Design review of a minibinder against a PhiE125 gp8 family phage protein

The target, a PhiE125 gp8 family phage protein from Massilia eurypsychrophila, has the sequence: MIQITSPAMEPAVSLSDARTAARANGSELDSELSIMVATLTAEAEHNTGRVIIKRTYRITLDEFPAYIEMPAWPVAEVIEVNYVGADGSPATLPSGTYRLDYSKNPIRLVLVPGATWPETSGIDAVKVDVICGHGADESATPPAFKGYVLAKIREAYTPGAVESPFVSGLLNSLRVY

The starting design, a 63-residue minibinder, has the sequence: MISIRKKLYLEYLIYASKQIYNAIKNFNYYKDDDYDKELKSLIKMISYYSKMIKKALKLVKKE

Predicted structure:
């Protein structure tokens, strides 16, 4: 089971940049621009296989598998790996026991050579807390991602405009396969 | 033909509805030690998206 335990709280593209793209007068369009930024960000995240603004996930498993797939790309940090030991006691797995395998998609949490996963007891015995995303705010957003969102906003506020294949293609370089 | 803006506002309804659905679906009803914290976070998220859905609906009507 995968839960978001701390959601992304910042926009991936600033309201200031959105205003410029829409040619807004001051804050008059802020409500609709915030909706457009959220919608376009979600669309672009889906189409690229990325999450942009950091959010925290909890992965819950019955026991340790051979490897653990990360919930999103990129992985910023594995906070903790907690488990219920065979004796029923809670424990934290030392961070030196595991590493991230970035050569896979999804990214994998794997044992270091020579290590073993501990035995567990009960159901939902393994909890992994992990942060995924490029950064905390719009300064971490890839330039091509910002370009896409801002160009789509410009189209939305340009009289007579139609959706452009060129704008839609801006995301191709960012796709995670 | 639907305007670009009206299309984006309608697509937001899909996005926001998915956020609410996933938050509820992933909520752990049986978690004892963090239950109050997780419930508070869930209510905050649902309240936020409900407010934004109202705004999007108003914008659909205006367009």
């Amino acid at each position: 089971m995968i839960q978001i335990t701390s959601p992304a709280m910042e926009p991936a593209v600033s309201l200031s940049d959105a205003r410029t793209a829409a040619r807004a007068n001051g804050s008059e369009l802020d409500s609709e621009l915030s909706i457009m930024v959220a919608t376009l960000t979600a669309e672009a995240e889906h189409n690229t296989g990325r999450v942009i603004i950091k959010r925290t996930y909890r992965i819950t498993l019955d026991e340790f598998p051979a490897y653990i797939e990360m919930p999103a790309w990129p992985v910023a940090e594995v906070i903790e790996v907690n488990y219920v030991g065979a004796d029923g006691s809670p424990a934290t797995l030392p961070s030196g026991t595991y590493r991230l395998d970035y050569s896979k998609n999804p990214i994998r949490l794997v044992l270091v050579p020579g290590a073993t996963w501990p035995e567990t007891s009960g159901i939902d015995a393994v909890k992994v807390d992990v942060i995924c995303g490029h950064g905390a705010d719009e300064s971490a957003t890839p330039p091509a991602f910002k370009g896409y969102v801002l160009a789509k906003i410009r189209e939305a506020y340009t009289p007579g405009a139609v959706e452009s294949p060129f704008v839609s293609g801006l995301l191709n370089s960012l796709r995670v396969y | 033909m639907i305007s670009i803006r009206k299309k984006l506002y309608l697509e937001y309804l899909i996005y926001a509805s998915k956020q609410i659905y996933n938050a509820i679906k992933n909520f752990n009803y049986y978690k004892d030690d963090d239950y109050d914290k997780e419930l508070k976070s869930l209510i905050k998220m649902i309240s936020y998206y409900s407010k934004m859905i109202k705004k999007a609906l108003k914008l659909v009507k205006k367009e």

The site includes a helical stretch of the target from Glu32 to Glu43, a patch around Ala156 and Glu163, and residues near the N-terminus such as Gln3 and Pro7. The binder meets it with two helices joined by a loop. Every structure and every effect on binding described here is a computed prediction, not a measurement.

Step 1 makes K7R and K44M. Binder Lys7, in the first helix, forms a salt bridge with target Glu163, while Lys44, in the second, has no lasting contact. The pair is predicted to boost binding and becomes the working design. Arg7 bridges both target Glu43 and Glu163, despite the like charge of nearby Lys152, and Met44 lies against target Pro7 and Met9. Arginine's broad charged tip and methionine's nonpolar chain may both contribute.

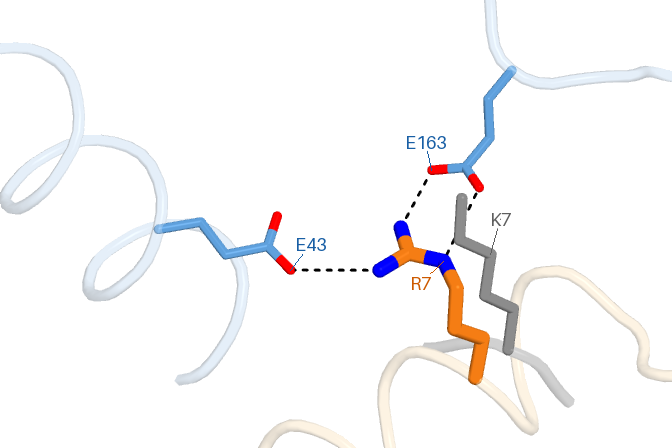
Close-up of K7R with target Glu43 and Glu163, showing the old side chain in gray, the new one in orange and target residues in blue. Here and below, any dashes link polar atoms that lie close in one sampled model; the text goes by what most predictions agree on, which may be fewer bonds.

Step 2 tries R7Q and N26Q. Binder Arg7 holds its two salt bridges, and Asn26, in the first helix, touches target Met1 and Gln3. The variant scores far below the working design. No reliable placement emerges, so its contacts are unknown. Losing the charge at position 7 is one plausible cause, and a longer amide at 26 is another.

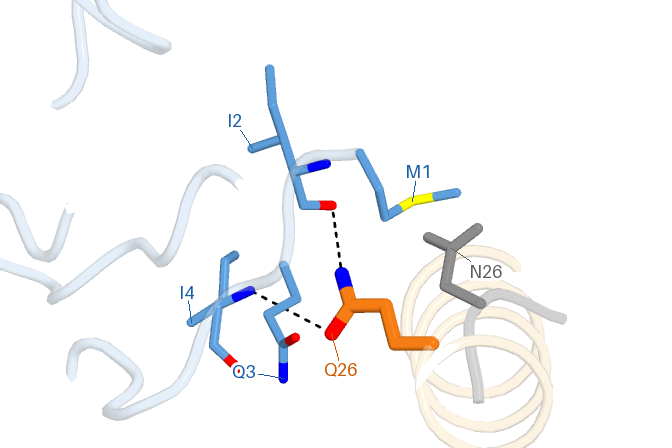
Close-up of N26Q with target Met1, Ile2, Gln3 and Ile4.

Step 3 combines K37N and K55F in the second helix. Binder Lys37 pairs with target Asp129 close to Arg58, and Lys55 touches target Ser31 and Ile35 while hydrogen bonding to Ser34. Predicted affinity is lower. Asn37 holds no contact, and Phe55 keeps Ser31 and Ile35 without the hydrogen bond. The ring apparently cannot make up for the lost polar interactions.

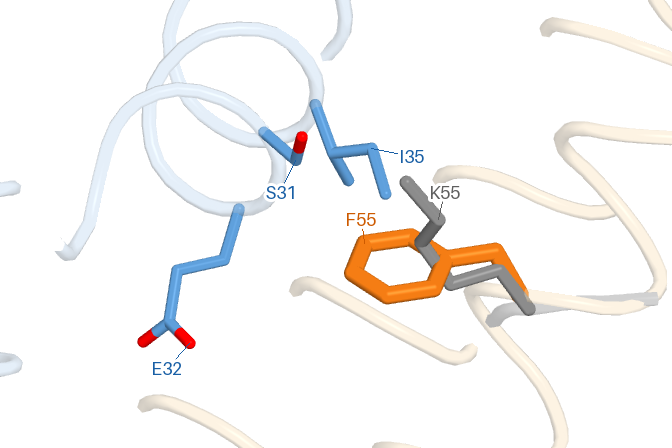
Close-up of K55F with target Ser31, Glu32 and Ile35, the old binder overlaid on the new pose.

Step 4 replaces the same two lysines, which reach target Asp129 and the Ser31 to Ile35 patch, through K37T and K55E. This is a poorer predicted binder than the working design. Thr37 finds no partner, and Glu55 retains only target Ile35. The Asp129 bridge and Ser34 hydrogen bond disappear again, which may explain both this result and the previous one.

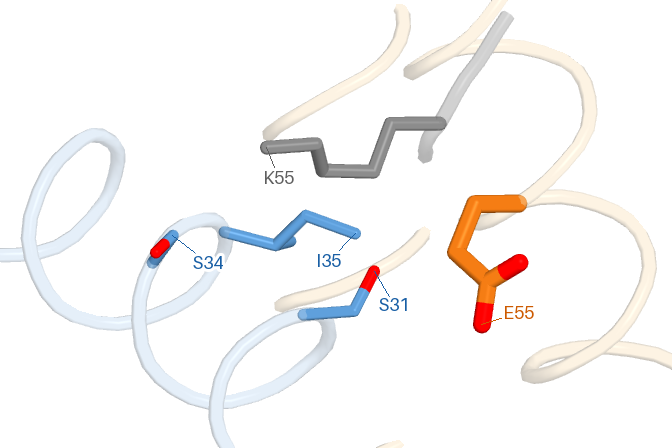
Close-up of K55E with target Ser31, Ser34 and Ile35.

Step 5 pairs D34N with K37D. Binder Asp34, early in the second helix, forms a salt bridge with target Arg58, and Lys37 forms one with Asp129. The edits are predicted to diminish binding. Neither new residue engages the target, and binder Asp32 loses its bridge to target Lys127. A network of complementary charges seems to hold this end of the binder.

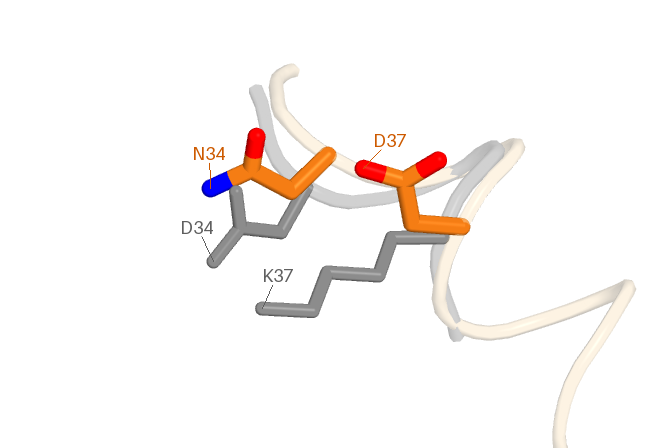
Close-up of D34N and K37D, the old binder overlaid on the new pose, with no target residue near enough to draw.

Step 6 introduces R7L and L59I. Binder Arg7 links target Glu43 and Glu163, and Leu59, late in the second helix, rests on target Glu32 and Ile35. Predicted affinity is much lower. Leu7 makes no lasting contact, and Ile59 trades target Ile35 for Ser31. Both variants that remove the charge at position 7 fall sharply, which suggests it matters, though each carries another edit.

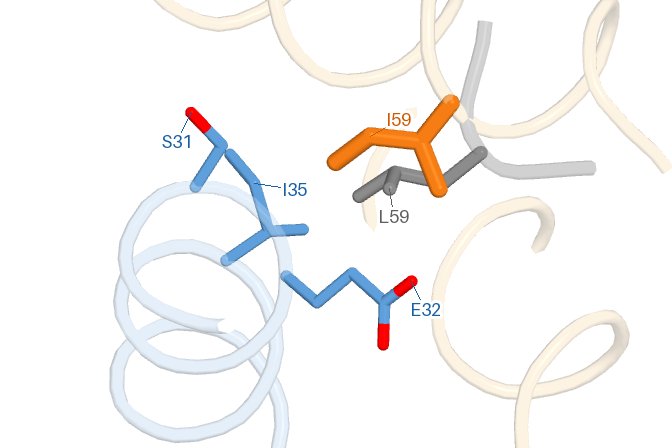
Close-up of L59I with target Ser31, Glu32 and Ile35.

Step 7 makes D34K and Y49Q in the second helix. Binder Asp34 pairs with target Arg58, while Tyr49 only grazes target Pro7. The result scores below the working design. Both new side chains lack partners, and the bridge from binder Asp32 to target Lys127 goes too. As in step 5, losing the acid that faces Arg58 is a likely cost.

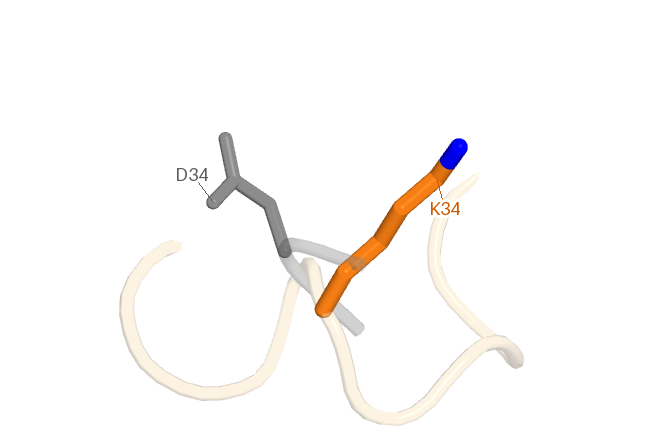
Close-up of D34K, the old binder overlaid on the new pose, with no target residue near enough to draw.

Step 8 tries R5D and E11N in the first helix. Binder Arg5 lies against target Met36, Ala156 and Tyr157, and Glu11 sits near the like charge of target Glu43. The variant is a far poorer predicted binder. Its position on the target is uncertain, but a short aspartate probably cannot cover the surface that arginine does, whatever repulsion Asn11 might relieve.

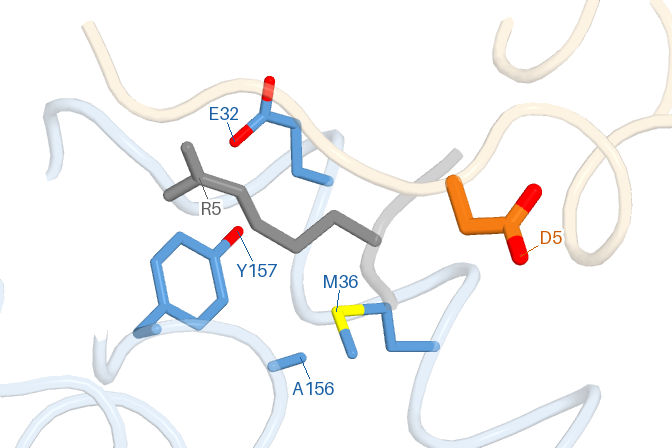
Close-up of R5D with target Glu32, Met36, Ala156 and Tyr157.

Step 9 combines Y15N and A56L. Binder Tyr15, in the first helix, covers target Ala42, and Ala56, in the second, meets target Ile35. Together they are predicted to diminish binding greatly. The complex cannot be modelled with confidence. Removing the ring may cost packing, or leucine may crowd a space suited to alanine.

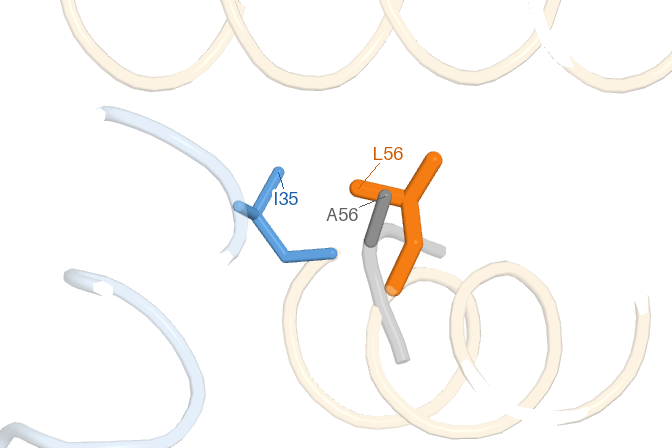
Close-up of A56L with target Ile35.

Step 10 brings Y30K and M52N. Binder Tyr30, in the loop, has no persistent contact, and Met52, in the second helix, just brushes target Ile35. The variant scores above the working design and replaces it. Lys30 reaches target Ile123, Asn52 settles against Ile35, and binder Tyr9 gains a hydrogen bond to target Glu32. A few other contacts fade, and the Tyr9 bond also appears in weaker-scoring variants, so the contacts explain the gain only partly.

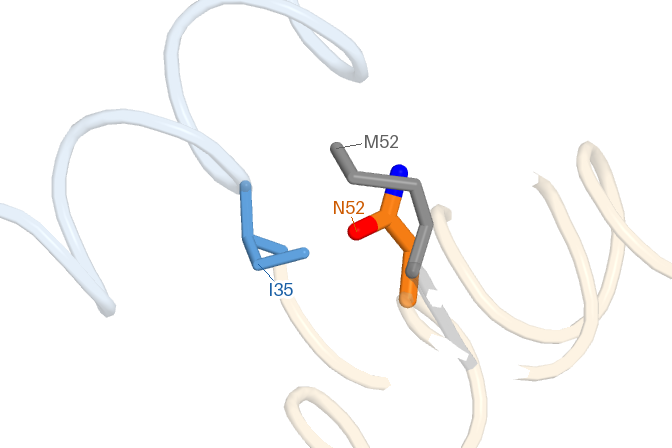
Close-up of M52N with target Ile35.

Step 11 makes D32E and M45L. Binder Asp32, in the loop, pairs with target Lys127, and Met45, in the second helix, touches target Ile4 and Pro7. Predicted affinity is far lower. Glu32 keeps the charge but loses the bridge, Leu45 retains only Pro7, and binder Asp34 also lets go of Lys127. Length and shape seem to matter here even when the chemistry is conserved.

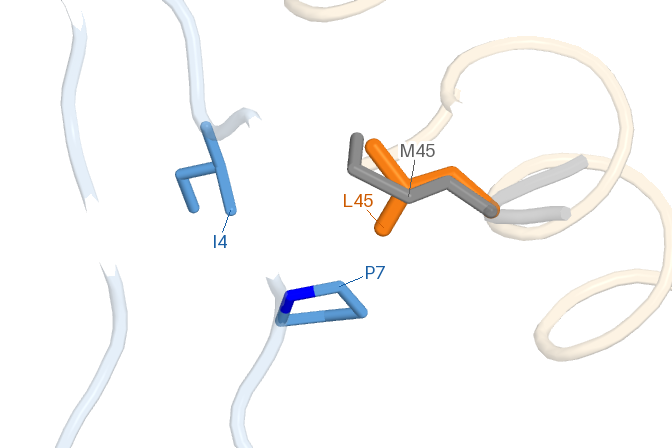
Close-up of M45L with target Ile4 and Pro7.

Step 12 pairs L8M with F27K. Binder Leu8, in the first helix, nestles against target Met36 and Leu40, while Phe27, in the loop, skims target Gln3. The variant scores below the working design. Met8 keeps those contacts and adds target Lys152, Lys27 has no partner, and binder Arg7 loses target Glu43. The longer side chain at 8 may disturb its neighbor.

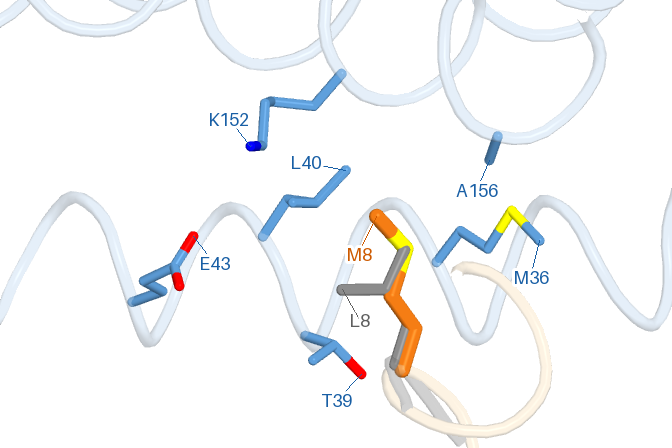
Close-up of L8M with target Met36, Thr39, Leu40, Glu43, Lys152 and Ala156.

Step 13 tries E38D and A56S in the second helix. Binder Glu38 forms a salt bridge with target Arg58, and Ala56 now touches target Ile35 only lightly. The pair is predicted to diminish binding. Ser56 sits against Ile35, but Asp38 merely grazes target Gln3, and binder Asp34 loses target Lys127. Aspartate is probably too short to reach Arg58 from here.

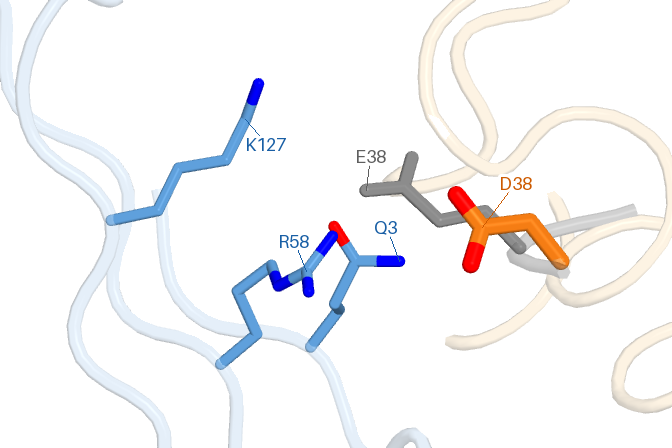
Close-up of E38D with target Gln3, Arg58 and Lys127.

Step 14 combines Q19E and M45Q. Binder Gln19, in the first helix, has no lasting contact, and Met45 rests on target Ile4 and Pro7. This is a better predicted binder and becomes the working design. Glu19 also stays clear of the target, while Gln45 keeps both contacts and adds a hydrogen bond to the backbone of target Ile4. That bond is the likeliest explanation, although the edits are not tested separately.

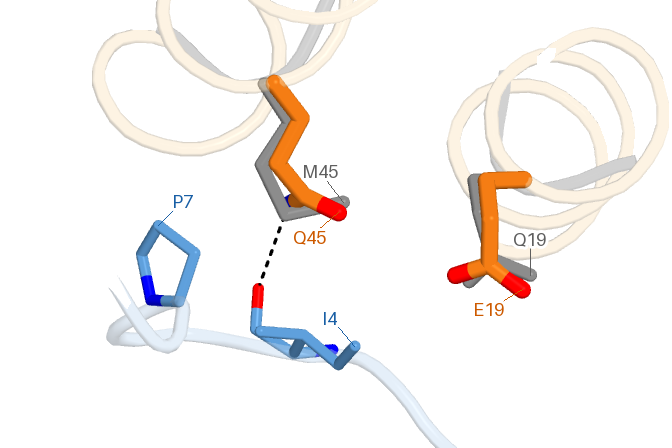
Close-up of M45Q and Q19E with target Ile4 and Pro7.

Step 15 makes I4V and L8F in the first helix. Binder Ile4 touches target Glu155, Ala156 and Glu163, and Leu8 fits against target Met36 and Leu40. Predicted affinity is lower. Val4 keeps only Ala156, and although Phe8 adds packing against target Thr39, binder Arg7 again loses target Glu43. Both replacements of Leu8 coincide with that loss, suggesting that leucine best suits this space.

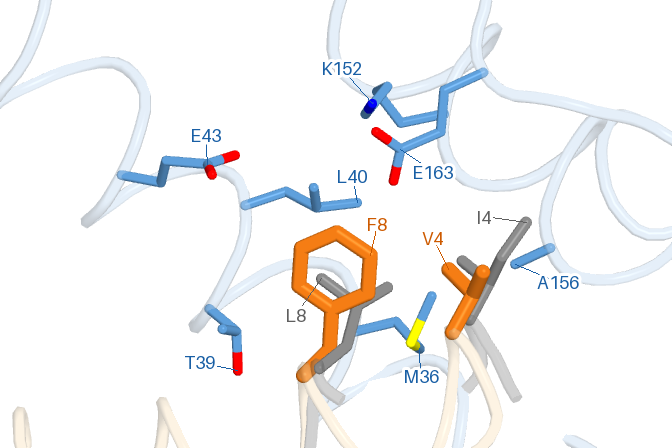
Close-up of L8F and I4V with target Met36, Thr39, Leu40, Glu43, Lys152, Ala156 and Glu163.

Step 16 introduces Q45D and K55A. Binder Gln45 touches target Ile4 and Pro7 and bonds to the Ile4 backbone, while Lys55 lies along target Ile35. The variant scores far below the working design. Asp45 loses its contacts, and Ala55 only brushes target Ser31 and Ile35. Both are probably too short, and aspartate also lacks glutamine's amide donor.

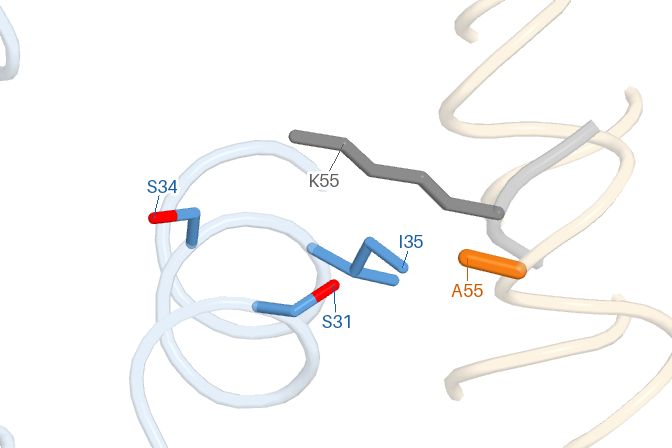
Close-up of K55A with target Ser31, Ser34 and Ile35.

The best design is the one from step 14, carrying K7R, Q19E, Y30K, K44M, M45Q and M52N. Its interface is modelled confidently, and its predicted binding is far better than that of the starting design. Its sequence is: MISIRKRLYLEYLIYASKEIYNAIKNFNYKKDDDYDKELKSLIMQISYYSKNIKKALKLVKKE

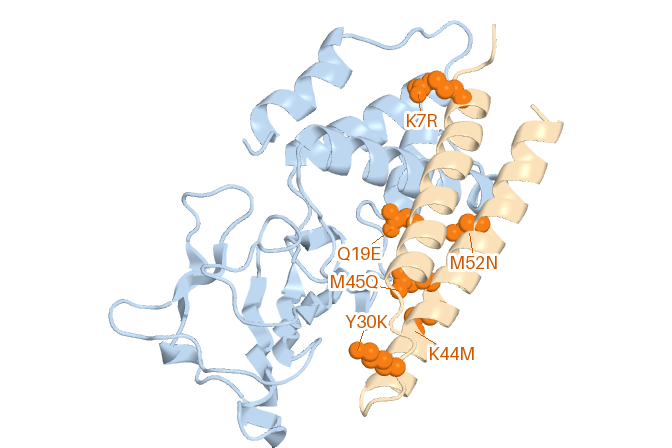
The whole final complex, with the target in pale blue, the binder in pale orange and side chains that differ from the start as orange spheres.

Since every step changes two residues, preferences at single positions are inferences. In the binder's first helix, the predictions favor Arg7 between target Glu43 and Glu163, with Ile4, Arg5, Leu8 and Tyr15 covering the surface around target Met36, Leu40, Ala42 and Ala156. Asn26 hydrogen bonds to the target's N-terminal strand.

Around the binder's loop, they favor matched charges of the right length: Asp32, Asp34 and Glu38 facing target Lys127 and Arg58, and Lys30, which pairs with target Asp124 in the final model. Further along, they favor nonpolar Met44 over target Pro7 and Met9, the amide of Gln45 at the backbone of target Ile4, and Asn52, Lys55 and Leu59 along target Ile35.

The predictions argue against removing the charge at binder positions 7, 34 or 37, shortening the side chains at 5, 45 or 55, and replacing Leu8 with methionine or phenylalanine. Even swaps between aspartate and glutamate, at 32 and 38, come with lost salt bridges and lower predicted affinity.